The site on bacterial formate dehydrogenase posed a problem of mixed chemistry. Its largely helical surface placed nonpolar isoleucine, alanine, methionine and valine side chains alongside a histidine, a glutamine and several acidic groups. A binder had to cover the nonpolar atoms while leaving the polar and charged ones with partners or access to water. The structures described here were computed, and every effect on binding is a prediction, presumably a reasonable one, rather than a measurement.

Target sequence: MSGAEPALTYEDEHLIAMAHQIAANMPVDQDVRERMAIHLRTFWTPVMRDRLGSLAIAHPEMVIDDVRDALQRANEGVRR

Starting nanobody (VHH) sequence: EVQLVESGGGLVQAGGSLRLSCVASGITLSSHVLAWYRQPPGNERDWVATIHKDDTRYADSVKGRFTVSRDNAKNTLYLQMNSLEPEDTATYYCWDGNTGIWGQGTLVTVSS

Predicted starting complex, target first:
């Protein structure tokens, strides 16, 4: 229900920046998405993952593919 | 000590071109997610373009007219703006998506 998406808050931008920095700290190889997914599943709360997911839908060009794919994997692993 | 400084804004007539620069100090941009945003007068901030490594993305309104690029040796992000329209009038900001830091902005005014 956020068709009138509020402007990005500093907290939203910080969340995106944290995700990108985590991905950048991992070695660049074919496993970046899986390593990122494990991190998100292990250390991010469901609220944080949901918020990032909403941002990736509303602003798909701000969230890089590695992070978006990793988030999808993380959420699939914790969907009860 | 980390700074992003935009430059290259100014007054330009419709149909013209302008190149914006964003120079970073205190950080190295080479692997960062970098973006340009703009805020038209009296409106919300809009995303314009993003670059990460060799991957670029553009807002629909600027595709084909704007090009984002990076020069790693100069630690600089660029926005080449061609075929400018009055609707492109805005303050343009660079954003480092790995630190959350913004530049101070550079004003672009496109007159008819």
């Amino acid at each position: 229900m956020s068709g009138a998406e509020p402007a990005l808050t500093y907290e939203d931008e910080h969340l995106i920046a944290m995700a990108h920095q985590i991905a950048a700290n991992m070695p660049v190889d074919q496993d970046v998405r899986e390593r990122m997914a494990i991190h998100l599943r292990t250390f991010w709360t469901p609220v944080m993952r949901d918020r990032l997911g909403s941002l990736a839908i509303a602003h798909p060009e701000m969230v890089i593919d590695d992070v978006r794919d990793a988030l999808q994997r993380a959420n699939e692993g914790v969907r009860r | 000590e980390v700074q992003l400084v935009e430059s290259g804004g100014g007054l330009v007539q419709a149909g013209g071109s302008l190149r914006l620069s964003c120079v970073a100090s205190g950080i190295t941009l080479s692997s960062h997610v970098l973006a340009w945003y703009r805020q038209p007068p009296g409106n919300e901030r809009d995303w314009v373009a993003t670059i990460h490594k060799d991957d670029t993305r553009y807002a629909d309104s600027v595709k084909g007219r704007f090009t984002v690029s990076r020069d790693n040796a100069k630690n600089t992000l660029y926005l080449q703006m061609n075929s400018l329209e009055p609707e492109d009038t805005a303050t343009y900001y660079c954003w480092d998506g790995n630190t959350g830091i913004w530049g101070q902005g550079t004003l672009v005014t496109v007159s008819s």

Residues were numbered sequentially along each chain, not by an antibody scheme. In the starting model, the binder's V33 in CDR1 rested against target H20 and I64. In CDR2, H52 also met target I64, while R57 lay against target E61 and formed a salt bridge with target D65. In CDR3, W95 covered target E13, I16 and M62, the G97 backbone hydrogen-bonded to target H20, and N98 engaged target H20 and Q21. Framework residues Y37, W47 and W102 contacted target M62, E61 and E13, respectively. Each design was compared with its parent, the best sequence up to that point, and all swaps were in the binder.

The predicted consequence of N98T, in CDR3, was weakened binding. The asparagine had rested against target H20 and hydrogen-bonded to target Q21, whereas the threonine design could not be placed reliably on the target. Threonine is shorter and branches close to the backbone, so it may have failed to reproduce those contacts in this parent.

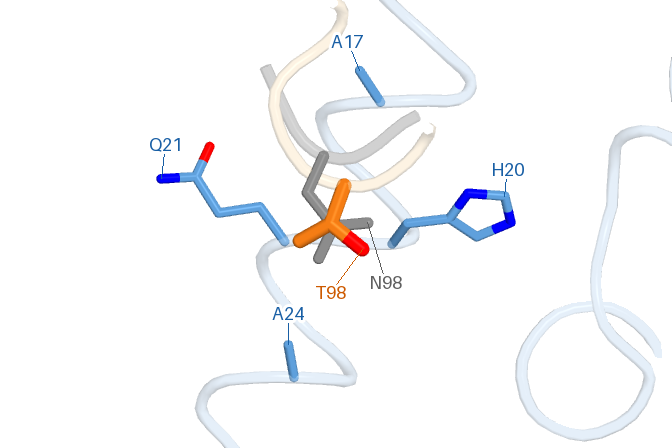
The N98T swap, with the old side chain in gray, the new one in orange, and target A17, H20, Q21 and A24 in blue. Only one of the repeated predictions is pictured each time, with dashes for its possible hydrogen bonds; the text follows the consensus of the predictions, so the two can differ.

Versus the same parent, N98M was predicted to bind worse. Its position on the target was also uncertain, leaving no new contacts to interpret. Methionine is longer than asparagine and has no amide, so losing the polar contact with target Q21 was a plausible cost. The starting sequence remained the parent.

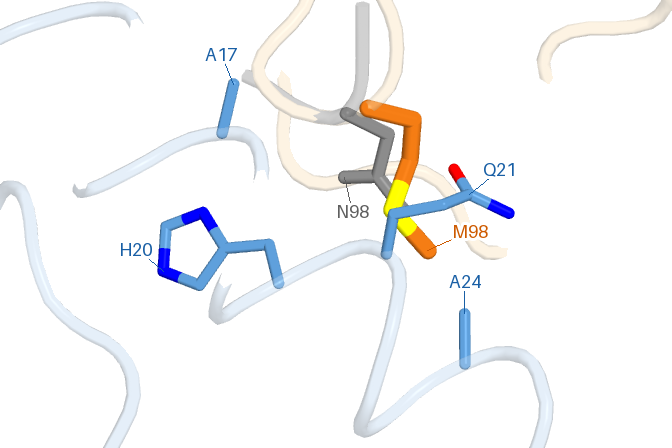
The N98M variant laid onto the parent's pose, beside target A17, H20, Q21 and A24.

When H32N in CDR1 was introduced together with K53R and R57K in CDR2, the prediction was tighter binding. Position 32 gave up a marginal contact with target Q21, and position 53, previously without a stable partner, now grazed target A24. K57 kept the salt bridge to target D65 but not the arginine's contact with target E61. The binder also shifted on the target, and the gain could not be assigned to any single swap. All three were carried forward.

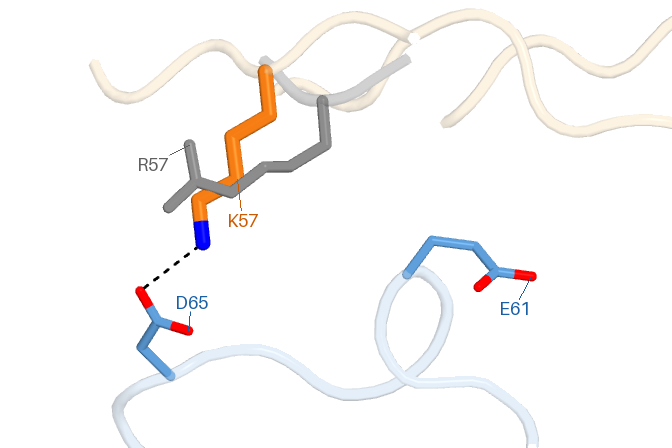
The R57K swap, with target E61 and D65.

The computed outcome for N98T, with this new parent as the point of comparison, was a loss. N98 had still been lying against target H20 and hydrogen-bonding to target Q21, and its replacement again left the binding mode unresolved. The changes in CDR1 and CDR2 had apparently not made the amide dispensable, and the swap was dropped.

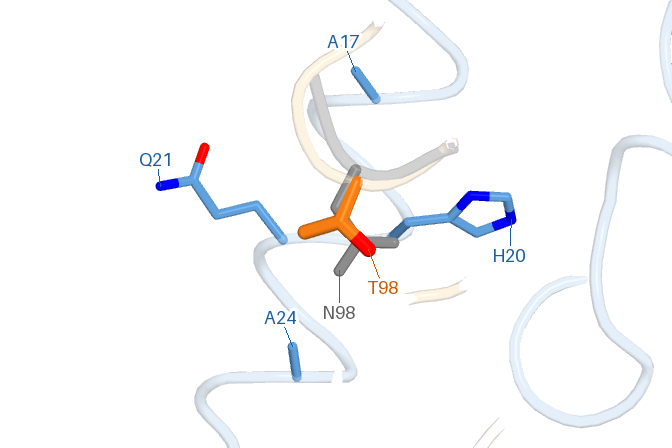
The N98T swap in the updated parent, with target A17, H20, Q21 and A24.

The binder was next changed by S31K in CDR1, and what followed was an enhancement of predicted binding. Serine and lysine each made only glancing contact with target A24, so the contacts did not explain the gain. An added positive charge may have suited the acidic target at longer range. K31 was retained.

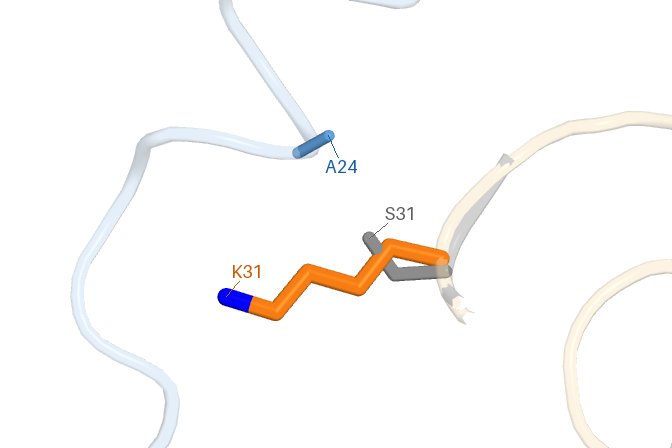
The S31K swap, next to target A24.

The consequence of T50F in CDR2 was greatly weakened binding in the model. The threonine had just reached target E61, and no dependable placement emerged for the phenylalanine design. A large aromatic ring may have been too bulky for this position, and it offered little to a nearby carboxylate. T50 was kept.

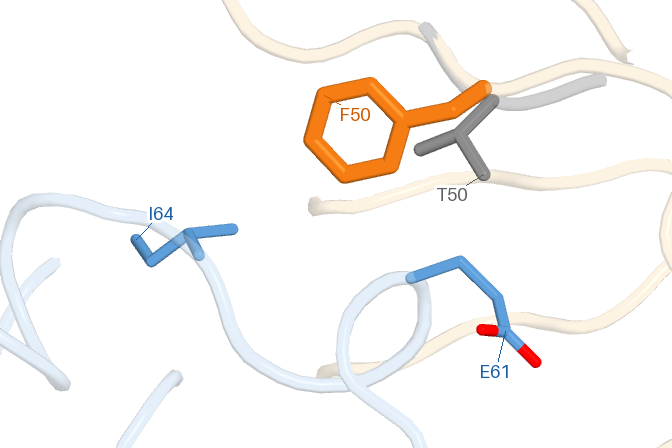
The T50F swap, with target E61 and I64.

Against the parent, R53Y in CDR2 was expected to bind about equally well. The arginine had only brushed target V28, and the tyrosine found no lasting partner. Position 53 seemed to contribute little in this parent, which would explain its tolerance of a change from a cationic to an aromatic side chain. The swap was not adopted.

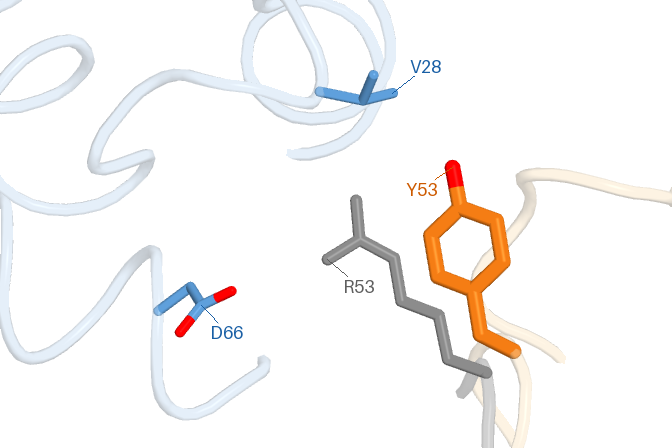
The R53Y swap, with target V28 and D66.

Introducing G97S into CDR3 gave much looser predicted binding. The glycine backbone had hydrogen-bonded to target H20, while the serine design had no well-defined position on the target. Glycine permits close approach and backbone angles that other residues disfavor, and either property may have been needed for that bond. G97 stayed.

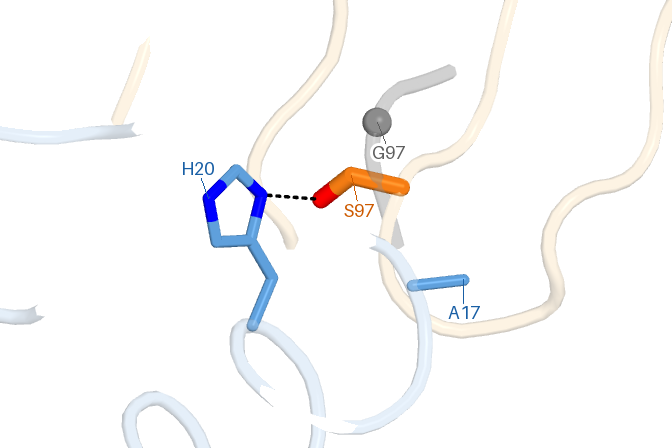
The G97S swap, with target A17 and H20.

For N98V, the modelled outcome relative to the parent was a large loss. Here the asparagine had lain against target H20 and hydrogen-bonded to its backbone, and the valine complex was too uncertain to interpret. Valine resembles threonine in shape but has no polar group, so the result was consistent with a preference for a polar side chain at 98. The parent was unchanged.

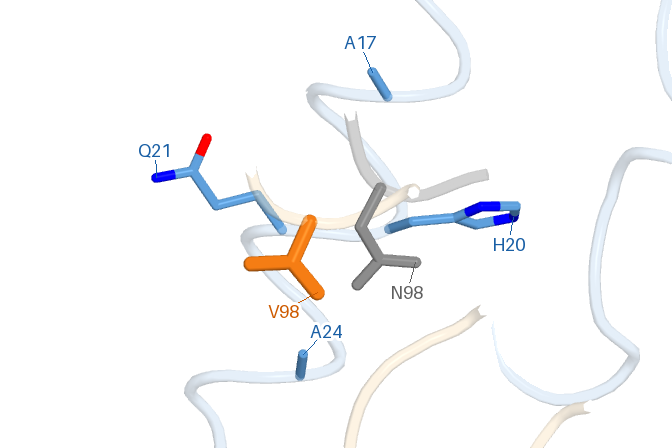
The N98V swap, with target A17, H20, Q21 and A24.

The neighboring CDR3 position was changed by T99A, and predicted binding was enhanced. Both residues made only slight contact with target A17, which left the improvement unexplained. Removing a branched side chain may have let the loop settle more easily against the target helix. A99 was carried forward.

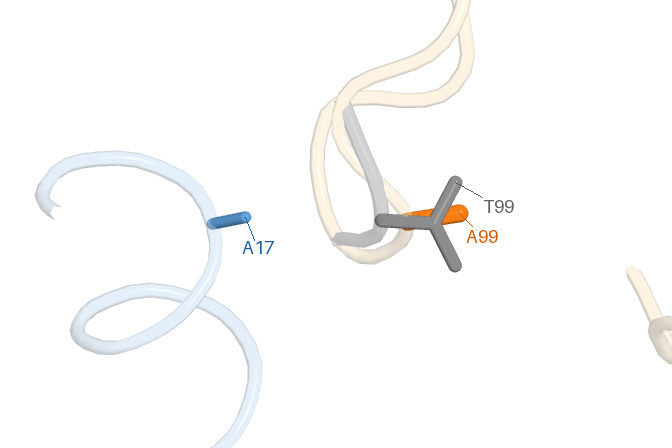
The T99A swap, next to target A17.

The predicted consequence of N98T in the parent now carrying K31 and A99 was strengthened binding. The asparagine had contacted target H20 and hydrogen-bonded to both the H20 backbone and target Q21. The threonine lay against both residues and used its own backbone to hydrogen-bond to Q21. Elsewhere, binder R53 gained a hydrogen bond to the backbone of target A23, and binder W95 gained contact with target I16.

A swap that had twice been unfavorable was therefore adopted. Only S31K and T99A separated this parent from the one in which it was last tried. The adjacent A99 was the likelier influence, perhaps because it avoided two consecutive branched residues in the loop, but no design separated the two possibilities.

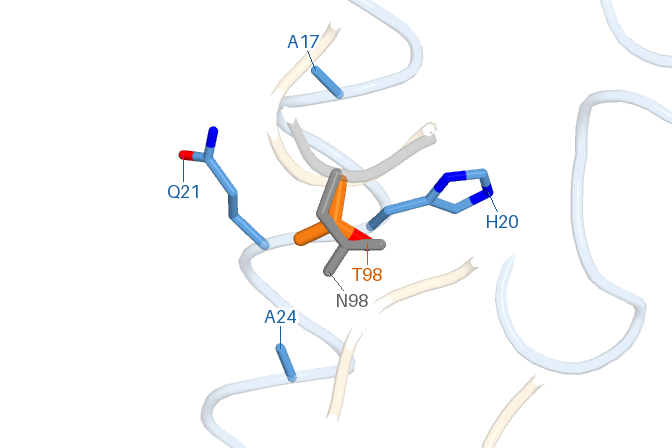
The N98T swap in the parent carrying K31 and A99, with target A17, H20, Q21 and A24.

Versus that new parent, a design combining K31F and V33A in CDR1 with R53Y in CDR2 was predicted to bind far worse. K31 had rested on target A24, and R53 had contacted target V28 and the backbone of target A23, but neither aromatic replacement held a consistent contact. A33 only skimmed target H20 and I64, where valine had fitted closely. Binder D55 also came near target D65, a potentially repulsive pairing. This design alone could not apportion the loss, and it was discarded.

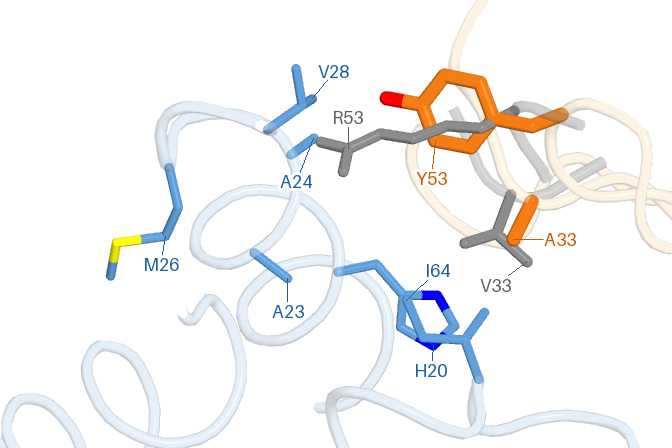
The R53Y and V33A swaps, with target H20, A23, A24, M26, V28 and I64.

When V33A was introduced alone, the model showed looser binding. The smaller side chain again gave up most of the contact with target H20 and I64, and binder D55 again approached target D65. Binder W95 lost target I16, while binder R53 traded its hydrogen bond to the backbone of target A23 for a salt bridge with target D66. Valine thus appeared to support contacts beyond its own, and it was kept. The loss was smaller than for the triple swap, suggesting that K31F, R53Y or both had added to the damage there.

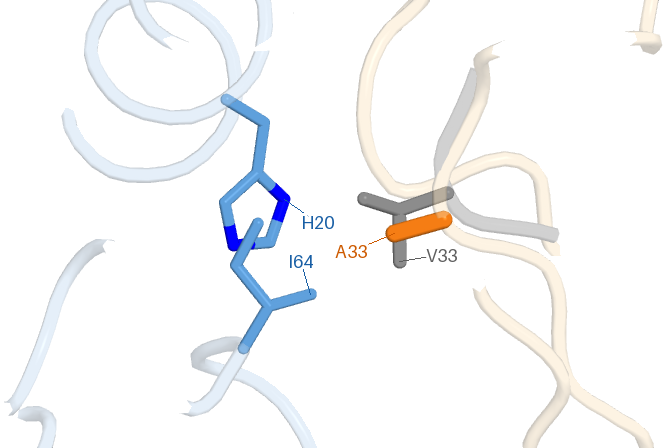
The V33A swap, with target H20 and I64.

The computed outcome for V33K, compared with the parent, was a large loss. The lysine still lay against target H20 and I64, reached target M62 and hydrogen-bonded to the backbone of target E61. However, the binder shifted, and its R53, K57 and W95 lost their respective interactions with target A23, D65 and I16. A long, charged side chain apparently fitted here only at the expense of the wider interface, so V33 remained.

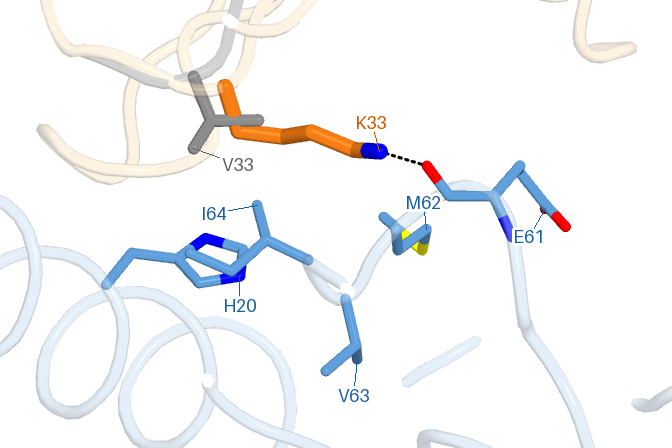
The V33K swap, with target H20, E61, M62, V63 and I64.

CDR2 was changed by K57I, and a severe impairment of predicted binding followed. The lysine had formed a salt bridge with target D65, whereas the shorter, uncharged isoleucine made no persistent contact. Arginine and lysine had both supported this bridge, which pointed to a long, positively charged side chain as the important feature. K57 was retained.

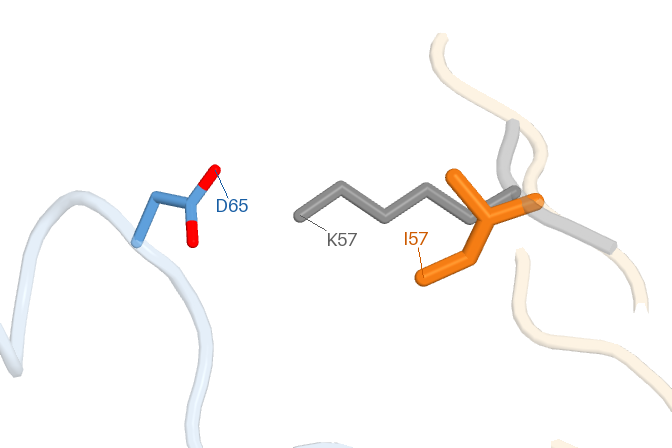
The K57I swap, next to target D65.

The consequence of H52F, also in CDR2, was roughly preserved binding in the model. The histidine had leaned on target I64, and the phenylalanine kept that contact while extending to target A23 and A24. Either ring seemed to suit this nonpolar patch, although the contacts did not reveal why wider coverage brought no gain. The parent kept H52.

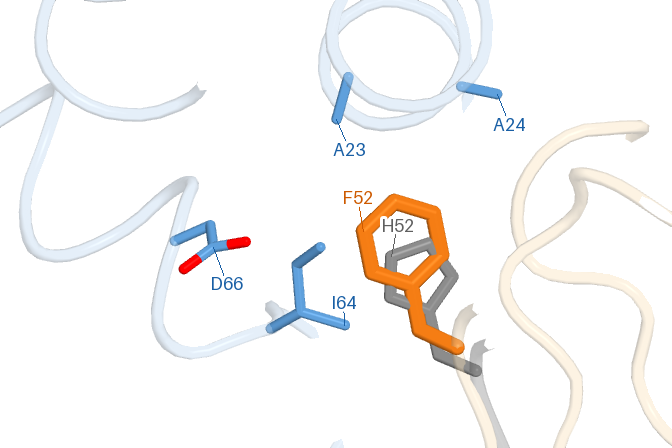
The H52F swap, with target A23, A24, I64 and D66.

The best design overall carried S31K, H32N, K53R, R57K, N98T and T99A. It was predicted to bind far better than the starting nanobody, and its interface was modelled with confidence.

Final sequence: EVQLVESGGGLVQAGGSLRLSCVASGITLSKNVLAWYRQPPGNERDWVATIHRDDTKYADSVKGRFTVSRDNAKNTLYLQMNSLEPEDTATYYCWDGTAGIWGQGTLVTVSS

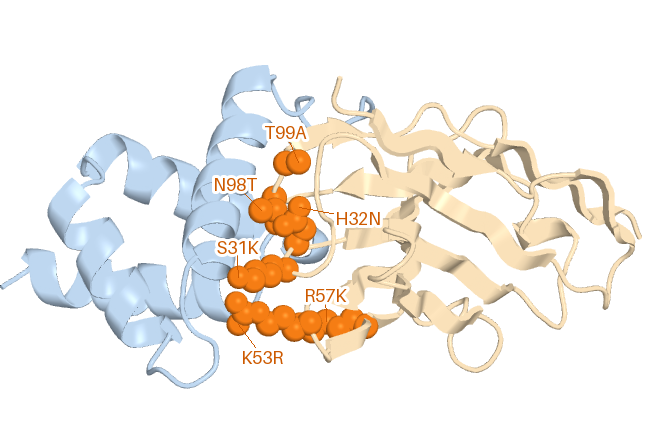
The whole final complex, with the target in pale blue, the binder in pale orange and the side chains that differ from the start as orange spheres.

Taken together, the predictions favored a closely fitted nonpolar center supported by specific polar contacts. Binder position 33 was best served by a compact hydrophobic residue, valine, against target H20 and I64. Position 57 called for a positive charge that reached target D65, and position 97 for a glycine whose backbone bonded to target H20. Position 98 favored a small polar residue beside target H20 and Q21, with threonine surpassing asparagine only once K31 and A99 were present. Position 52 accepted either histidine or phenylalanine against target I64, while binder K31 met target A24 and binder R53 engaged target A23 and V28. The binder's Y37, W47, W95 and W102 completed the interface but were never varied.

The predictions disfavored shrinking position 33 or placing lysine there, removing the charge at 57, adding aromatic bulk at 50, replacing glycine with even a serine at 97, and making 98 nonpolar. Additional local contacts did not ensure better predicted binding, and the value of a swap could reverse as the surrounding sequence changed.